The starting design is a 65-residue helical minibinder, and its target is a heme utilization protein from unclassified Candidatus Riflebacteria, possibly just one domain of it.

Target sequence: MTTAQIASLSTDQIADLTTTQAKGLTALQIKALSTDQVAEIEAVDIQQFTATQIAAFTTTQIPALTSDQINALSATQIKALTTAQITSLSNAQIDNFTSDDIQALTNVQISKLTTTQITGLSTDQIAALTTSQISALTPDQVAVMTTDQIQALNFA

Starting design: SRFERARRRILERIQDEDISREELDRMIEEAGRELGMEGTPQFEQAERMFYFLWERFQEARRAAQ

This is the structural model for those sequences.
């Protein structure tokens, strides 16, 4: 299937993809999806995406991921997000990250959270950061953390 | 716990005040003695994190000047 053919699929056709069909999408085919098409990929199909498929979402497509799709991501898939994809996540999307999702972030991914994303983290999410991840925080990130967030840092 | 209260106090000073390294040294040493935790792995990890966070805040303060 060409990228033009994948781009022409209706949202109903995207929602109707089988897991086998969804796993067969190439990086180029994923990049060709509109934001409306991305939002209609079933969460169970997202769960089966490889690291390559996860990394293929463009920064325009990332904000279109729904809460169900975010909740479906495994630790391996979280680690597969590129730094550009990380910075493109909205605070509403990051609110869906569980403690396990937060802990799955690599130190590089932590260091690339924007200051707006940092201020949006809940105290439970801050408390989930490992000491390695805390050590990845930049001066700009630390400077914008609230008193409650600093006090939530869980070390020792 | 007593450890959590000491940690909270030290973090508050690091975040809210431009304290010197010498003052941070004194606060950490005093906390270690008061808690009886000098040399324990838990307290040594906390010490490293206090100095790390202090340095980040100092860098942020210098950048804002």
């Amino acid at each position: 299937m060409t990228t033009a053919q994948i781009a022409s699929l209706s949202t109903d056709q995207i929602a109707d993809l089988t897991t086998t069909q969804a796993k067969g999408l190439t990086a180029l085919q994923i990049k060709a999806l509109s934001t409306d098409q991305v939002a209609e990929i079933e969460a169970v199909d997202i769960q089966q995406f490889t690291a390559t498929q996860i990394a293929a979402f463009t920064t325009t497509q990332i904000p279109a991921l729904t809460s169900d799709q975010i909740n479906a991501l495994s630790a391996t898939q979280i680690k597969a997000l590129t730094t550009a994809q990380i910075t493109s996540l909205s605070n509403a999307q990051i609110d869906n990250f569980t403690s396990d999702d937060i802990q799955a972030l690599t130190n590089v991914q932590i260091s690339k959270l924007t200051t707006t994303q940092i201020t949006g983290l809940s105290t439970d999410q801050i408390a989930a950061l490992t000491t390695s991840q805390i050590s990845a925080l930049t001066p700009d990130q630390v400077a914008v953390m609230t008193t409650d967030q600093i006090q939530a840092l869980n070390f020792a | 716990s007593r450890f959590e209260r000491a940690r909270r106090r030290i973090l508050e000073r690091i975040q809210d005040e431009d304290i010197s390294r010498e003052e941070l040294d004194r606060m950490i040493e005093e906390a270690g003695r008061e808690l009886g935790m000098e040399g324990t792995p838990q307290f040594e990890q906390a010490e490293r994190m206090f100095y790390f966070l202090w340095e980040r805040f100092q860098e942020a303060r210098r950048a804002a000047q």

The binder's first and third helices rest against the end of the target chain, from Thr131 to the final Ala156. Residues numbered above 130 are the target's, and the rest are the binder's. All structures here are computed, so every effect on binding is a prediction and not a measurement. Each design is compared with the incumbent, the best so far.

Phe3, in the first helix, rests on the target's Ala156. Suppose someone swaps in tyrosine in place of Phe3. Would that be an upgrade for binding?

Prediction: No, a large downgrade. The design has no reliable modeled pose. Tyrosine adds only a hydroxyl, so this spot may lack room for it or a partner to hydrogen-bond with.

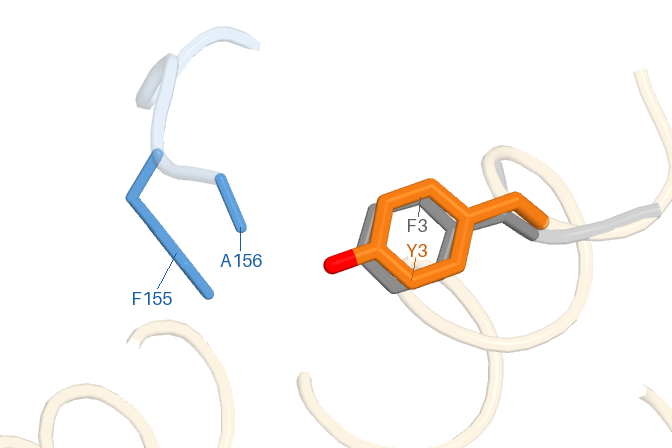
Tyrosine (orange) in place of Phe3 (gray), overlaid on the incumbent's pose, near target Phe155 and Ala156 (blue). Each close-up shows one of several predicted models, with close polar atoms joined by dashes; only those that persist from model to model count as bonds in the text.

Phe52, in the third helix, lies against the target's Ile134 and Ser135. What impact does tyrosine in place of Phe52 have on binding strength?

Prediction: Binding strength falls sharply. Again no dependable pose emerges, suggesting that this patch suits a wholly nonpolar ring.

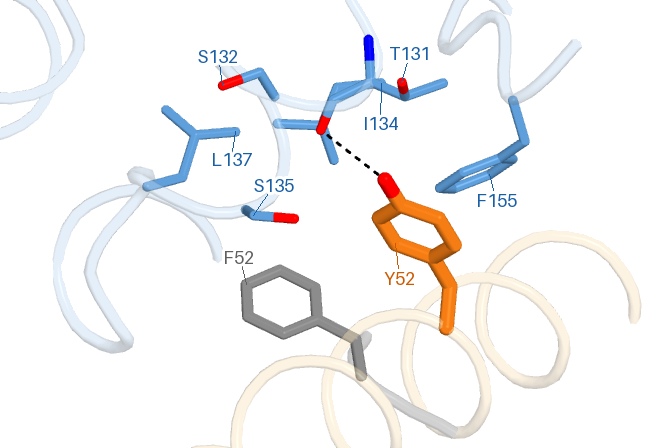
Tyrosine in place of Phe52, near target Ile134, Ser135 and Leu137.

Gln45, in the third helix, hydrogen-bonds to the target's Thr131 and touches Ala156. Is the design with glutamate in place of Gln45 predicted to bind more strongly?

Prediction: Yes, it appears to bind more strongly, and it becomes the incumbent. Glu45 keeps the same contacts. Its charged carboxylate may accept a stronger hydrogen bond from the threonine than the amide does.

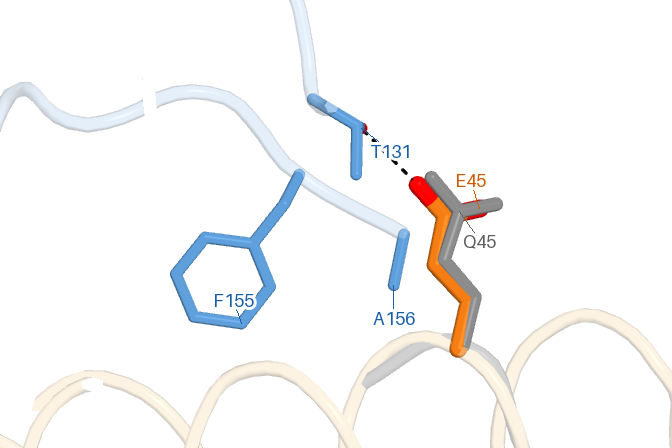
Glutamate in place of Gln45, near target Thr131, Phe155 and Ala156.

Glu59, late in the third helix, touches the target's Pro139. With leucine in place of Glu59, is the binder a weaker or stronger partner?

Prediction: Apparently neither, so the incumbent stays. Leu59 still meets Pro139, and Glu45 now also leans on Thr131. The proline contact seems to need no negative charge.

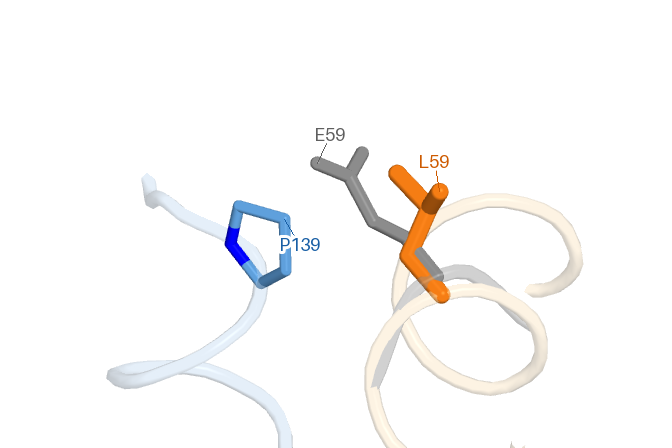
Leucine in place of Glu59, beside target Pro139.

Suppose someone instead puts lysine in place of Glu59, beside that same proline. Would that be an upgrade?

Prediction: No, a downgrade. Lys59 also touches Pro139, so the contacts do not explain the loss. Since neutral leucine is tolerated, the positive charge may be at fault, perhaps by repelling the binder's own Arg56 and Arg62.

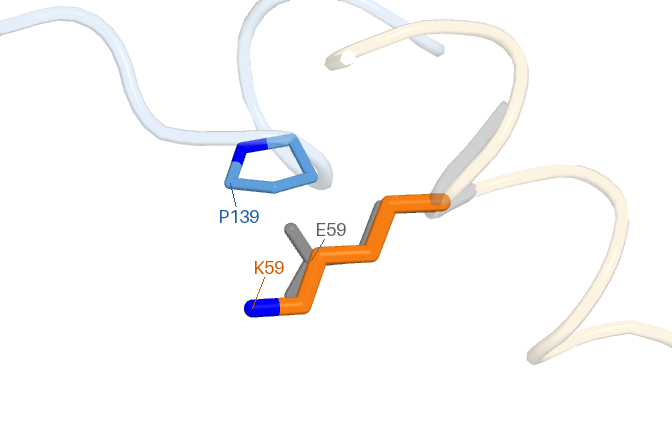
Lysine in place of Glu59, beside target Pro139.

Ala46, in the third helix, sits against the target's Phe155. How does arginine in place of Ala46 affect binding strength?

Prediction: Binding strength decreases. Arg46 touches Ala156 instead, and Gln42 loses its hold on that residue. Arg7 trades its hydrogen bond to the Phe155 backbone for the backbones of Gln151 and Leu153. The long side chain probably crowds the target's tail.

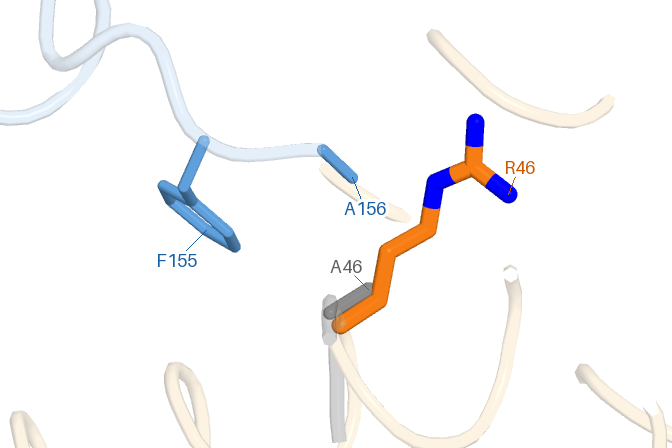
Arginine in place of Ala46, near target Phe155 and Ala156.

Arg48, in the third helix, makes no lasting contact with the target. Is the design with aspartate in place of Arg48 predicted to bind more strongly?

Prediction: Yes, it appears to, and it becomes the incumbent, carrying Glu45 and Asp48. Asp48 stays clear of the target too, but Glu45 gains a hydrogen bond to the Ala156 backbone, while Leu53 leaves Phe155. The benefit seems indirect: removing the arginine may free Glu45, one turn away, to face the target.

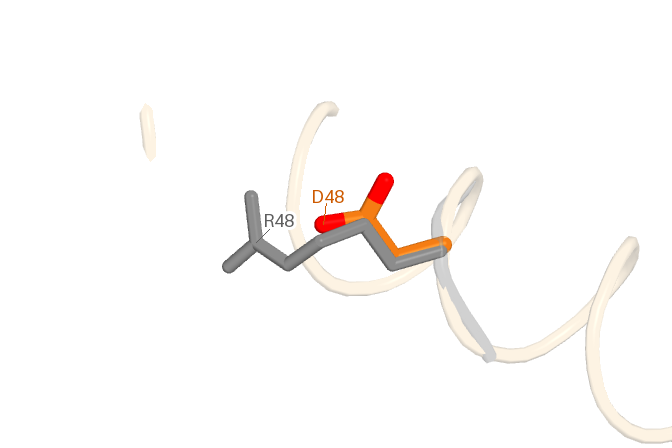
Aspartate in place of Arg48, with no target residue close enough to draw.

Leu11, in the first helix, nestles against the target's Ile150 and Phe155. Does tryptophan in place of Leu11 make a weaker or stronger partner?

Prediction: Much weaker, it appears. No trustworthy pose is found. The indole ring is probably too bulky for the space leucine fills.

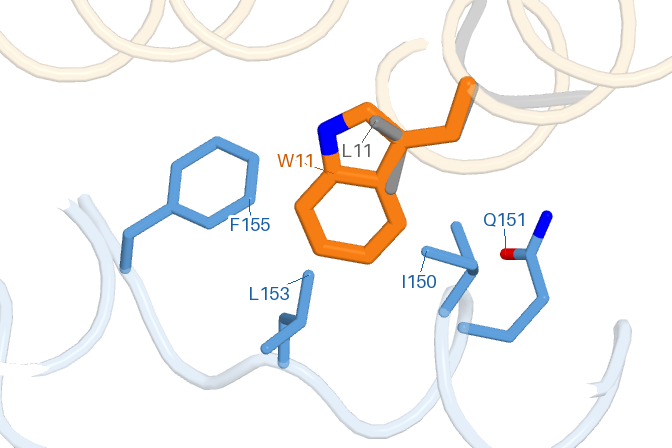
Tryptophan in place of Leu11, overlaid on the incumbent's pose, near target Ile150, Gln151, Leu153 and Phe155.

Arg8, in the first helix, rests on the target's Gln151 and hydrogen-bonds to it through its own backbone. Would swapping in proline in place of Arg8 be an upgrade?

Prediction: No, a steep downgrade. The backbone bond survives, but the packing on Gln151 goes, and Glu45 loses Ala156. Proline lacks the amide hydrogen that a helix relies on, so it likely distorts this one.

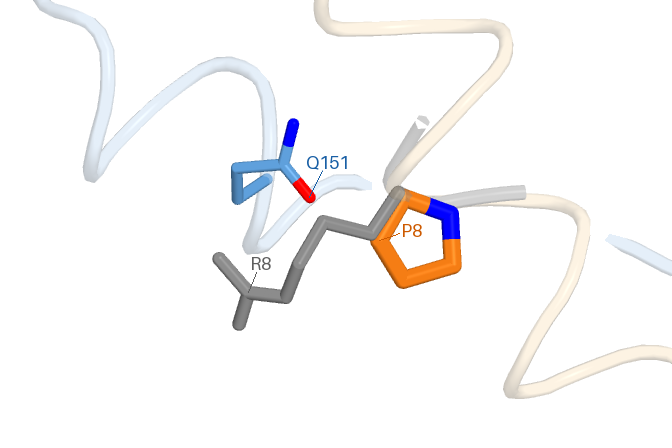
Proline in place of Arg8, beside target Gln151.

Arg56, in the third helix, hydrogen-bonds to the target's Leu137 backbone and lies across Thr138, Pro139 and Val142. What does glutamine in place of Arg56 do to binding strength?

Prediction: Binding strength is essentially unaffected, and the incumbent stays. Gln56 keeps the hydrogen bond and gives up only Thr138. A long hydrogen-bond donor seems sufficient, charged or not.

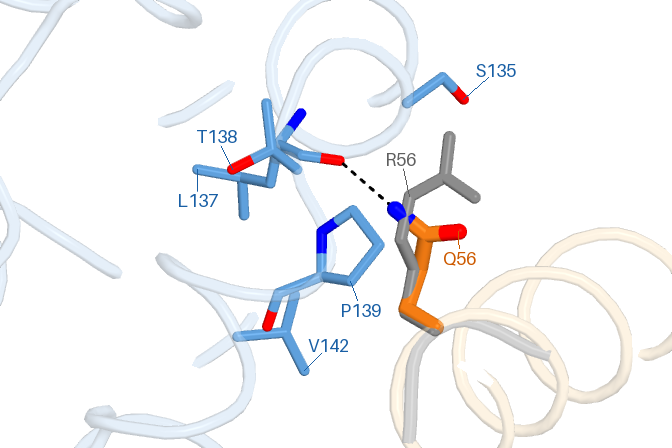
Glutamine in place of Arg56, near target Leu137, Thr138, Pro139 and Val142.

Leu11 touches both Ile150 and Phe155 of the target. Is the design with isoleucine in place of Leu11 predicted to bind more strongly?

Prediction: No, it appears to bind more weakly. Ile11 keeps Ile150 but exchanges Phe155 for Gln151. Arg7 also loses Phe155, and Phe3 loses Ala156. New contacts, including a salt bridge from Arg8 to Asp148, do not compensate. Together with the tryptophan result, this suggests the site needs leucine's shape as well as its hydrophobicity.

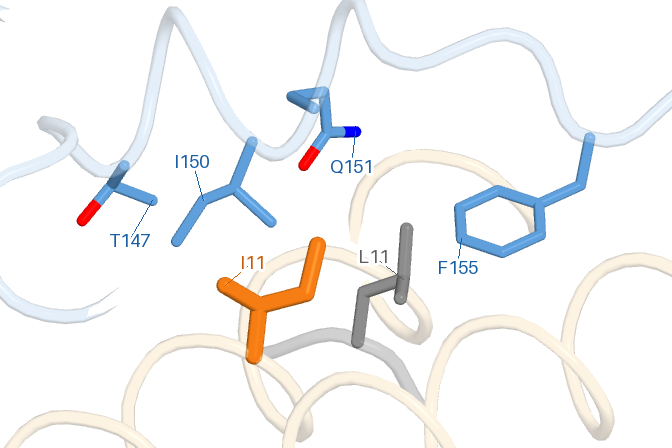
Isoleucine in place of Leu11, near target Ile150, Gln151 and Phe155.

Ser20 sits in a binder loop with no persistent target contact. Does proline in place of Ser20 make a weaker or stronger partner?

Prediction: Weaker, it appears. Pro20 does not engage the target either. Glu45 loses its hydrogen bond to Ala156, while Leu53 regains Phe155. The contacts offer no direct cause, though serine may help cap the helix that follows.

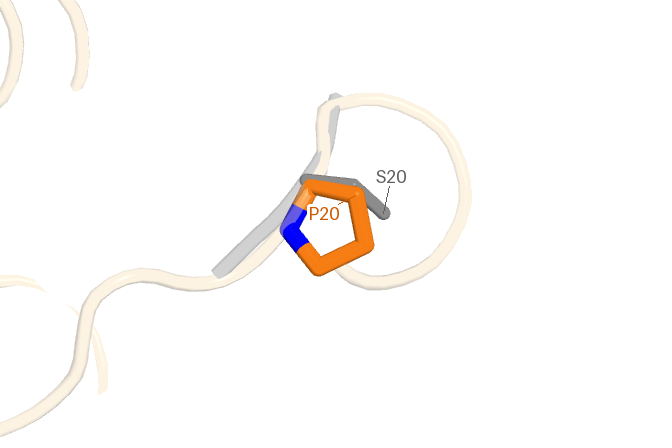
Proline in place of Ser20, with no target residue close enough to draw.

Met49, in the third helix, spans the target's Thr131, Ile134 and Phe155. Suppose someone tries glutamine in place of Met49. Would that be an upgrade?

Prediction: No, a major downgrade. Gln49 retains only Phe155. Phe3 and Gln42 come away from Ala156, and Arg7 shifts its hydrogen bonding from Phe155 to Gln151 and Leu153. Glutamine is similar in length, so its polar amide likely suits this largely hydrophobic patch poorly.

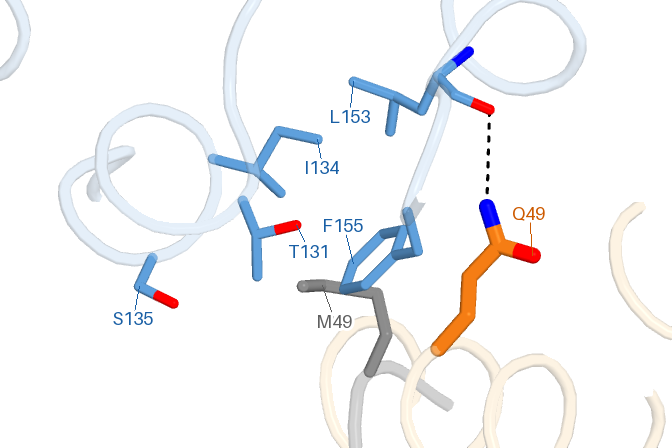
Glutamine in place of Met49, near target Thr131, Ile134 and Phe155.

Gln42, early in the third helix, touches the target's Ala156. What is the impact of leucine in place of Gln42 on binding strength?

Prediction: Binding strength decreases. Leu42 still meets Ala156, but Glu45 loses both its hydrogen bond and its packing there. The branched, nonpolar side chain may nudge the target's tail away from the glutamate.

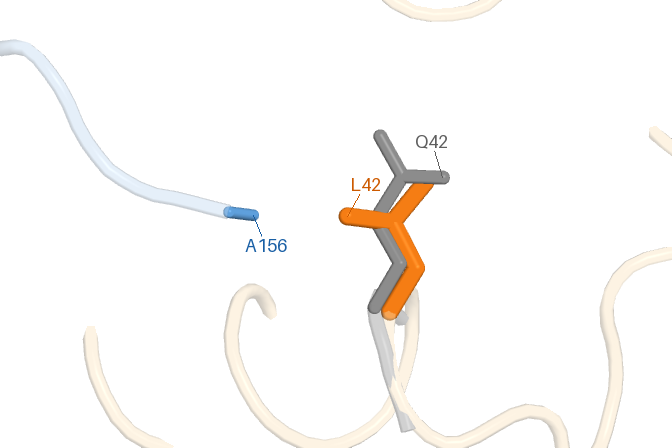
Leucine in place of Gln42, beside target Ala156.

Gln15, in the first helix, hydrogen-bonds to the target's Met145 backbone and touches Ile150. Is the design with phenylalanine in place of Gln15 predicted to bind more strongly?

Prediction: No, it appears to bind far more weakly. Phe15 lies on Thr147 and Ile150 but cannot make the hydrogen bond. Among other shifts, Phe52 leaves Ile134 and Glu45 loses its bond to Ala156. Extra packing seemingly cannot replace a polar partner for the target's backbone.

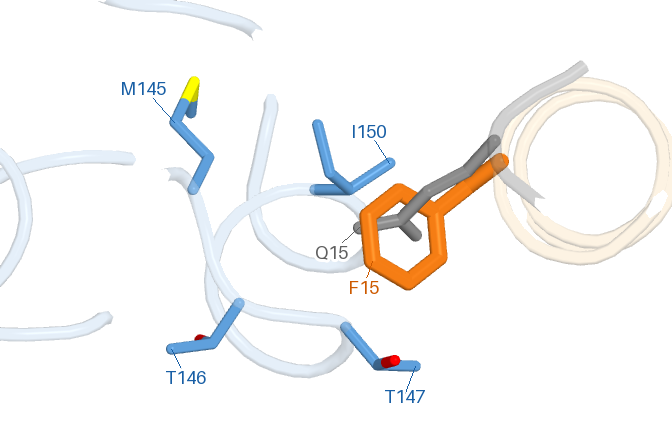
Phenylalanine in place of Gln15, near target Met145, Thr147 and Ile150.

Met49 reaches the target's Thr131, Ile134 and Phe155. Does serine in place of Met49 make a weaker or stronger partner?

Prediction: Far weaker, it appears. Ser49 keeps only Phe155, Arg7 again moves its hydrogen bonding to Gln151 and Leu153, and Glu45 loses its bond to Ala156. Short and long polar replacements both fare badly, which points to a need for methionine's nonpolar reach.

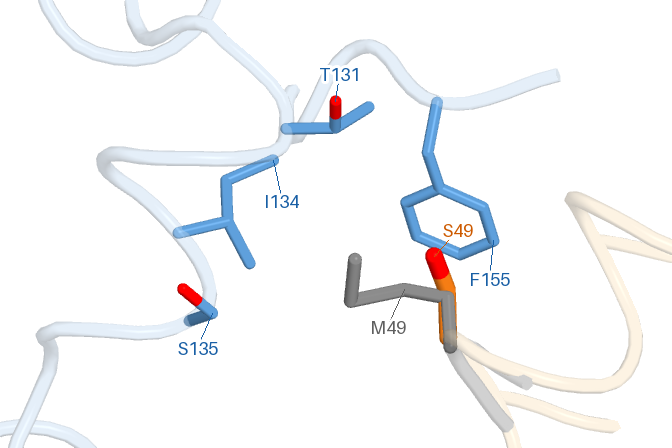
Serine in place of Met49, near target Thr131, Ile134 and Phe155.

The best design overall has glutamate in place of Gln45 and aspartate in place of Arg48. It is predicted to bind better than the start, with a confidently modeled interface.

Final design: SRFERARRRILERIQDEDISREELDRMIEEAGRELGMEGTPQFEEAEDMFYFLWERFQEARRAAQ

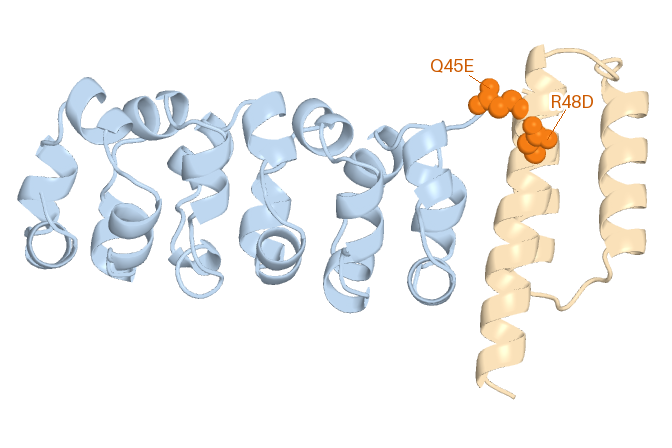
The final complex, with the target pale blue, the binder pale orange and the substituted side chains as orange spheres.

What does this target want from a binder? The predictions favor a closely fitted nonpolar core: Leu11 against the target's Ile150 and Phe155, Met49 across Ile134 and Phe155, Phe52 on Ile134, and Phe3 on Ala156. Phe50, Leu53 and Phe57 add to that surface but are untested.

Around the core, they favor hydrogen-bonding side chains: Gln15 to the Met145 backbone, Glu45 to Thr131 and Ala156, and arginine or glutamine at 56 to the Leu137 backbone. The untested Arg7 bonds to the Phe155 backbone. Aspartate is preferred to arginine at 48, just off the interface, and position 59 takes glutamate or leucine.

The predictions argue against hydroxyls on the rings at 3 and 52, extra bulk or altered branching at 11, and polar residues at 49. They also disfavor phenylalanine at 15, leucine at 42, arginine at 46, lysine at 59, and proline at 8 or 20.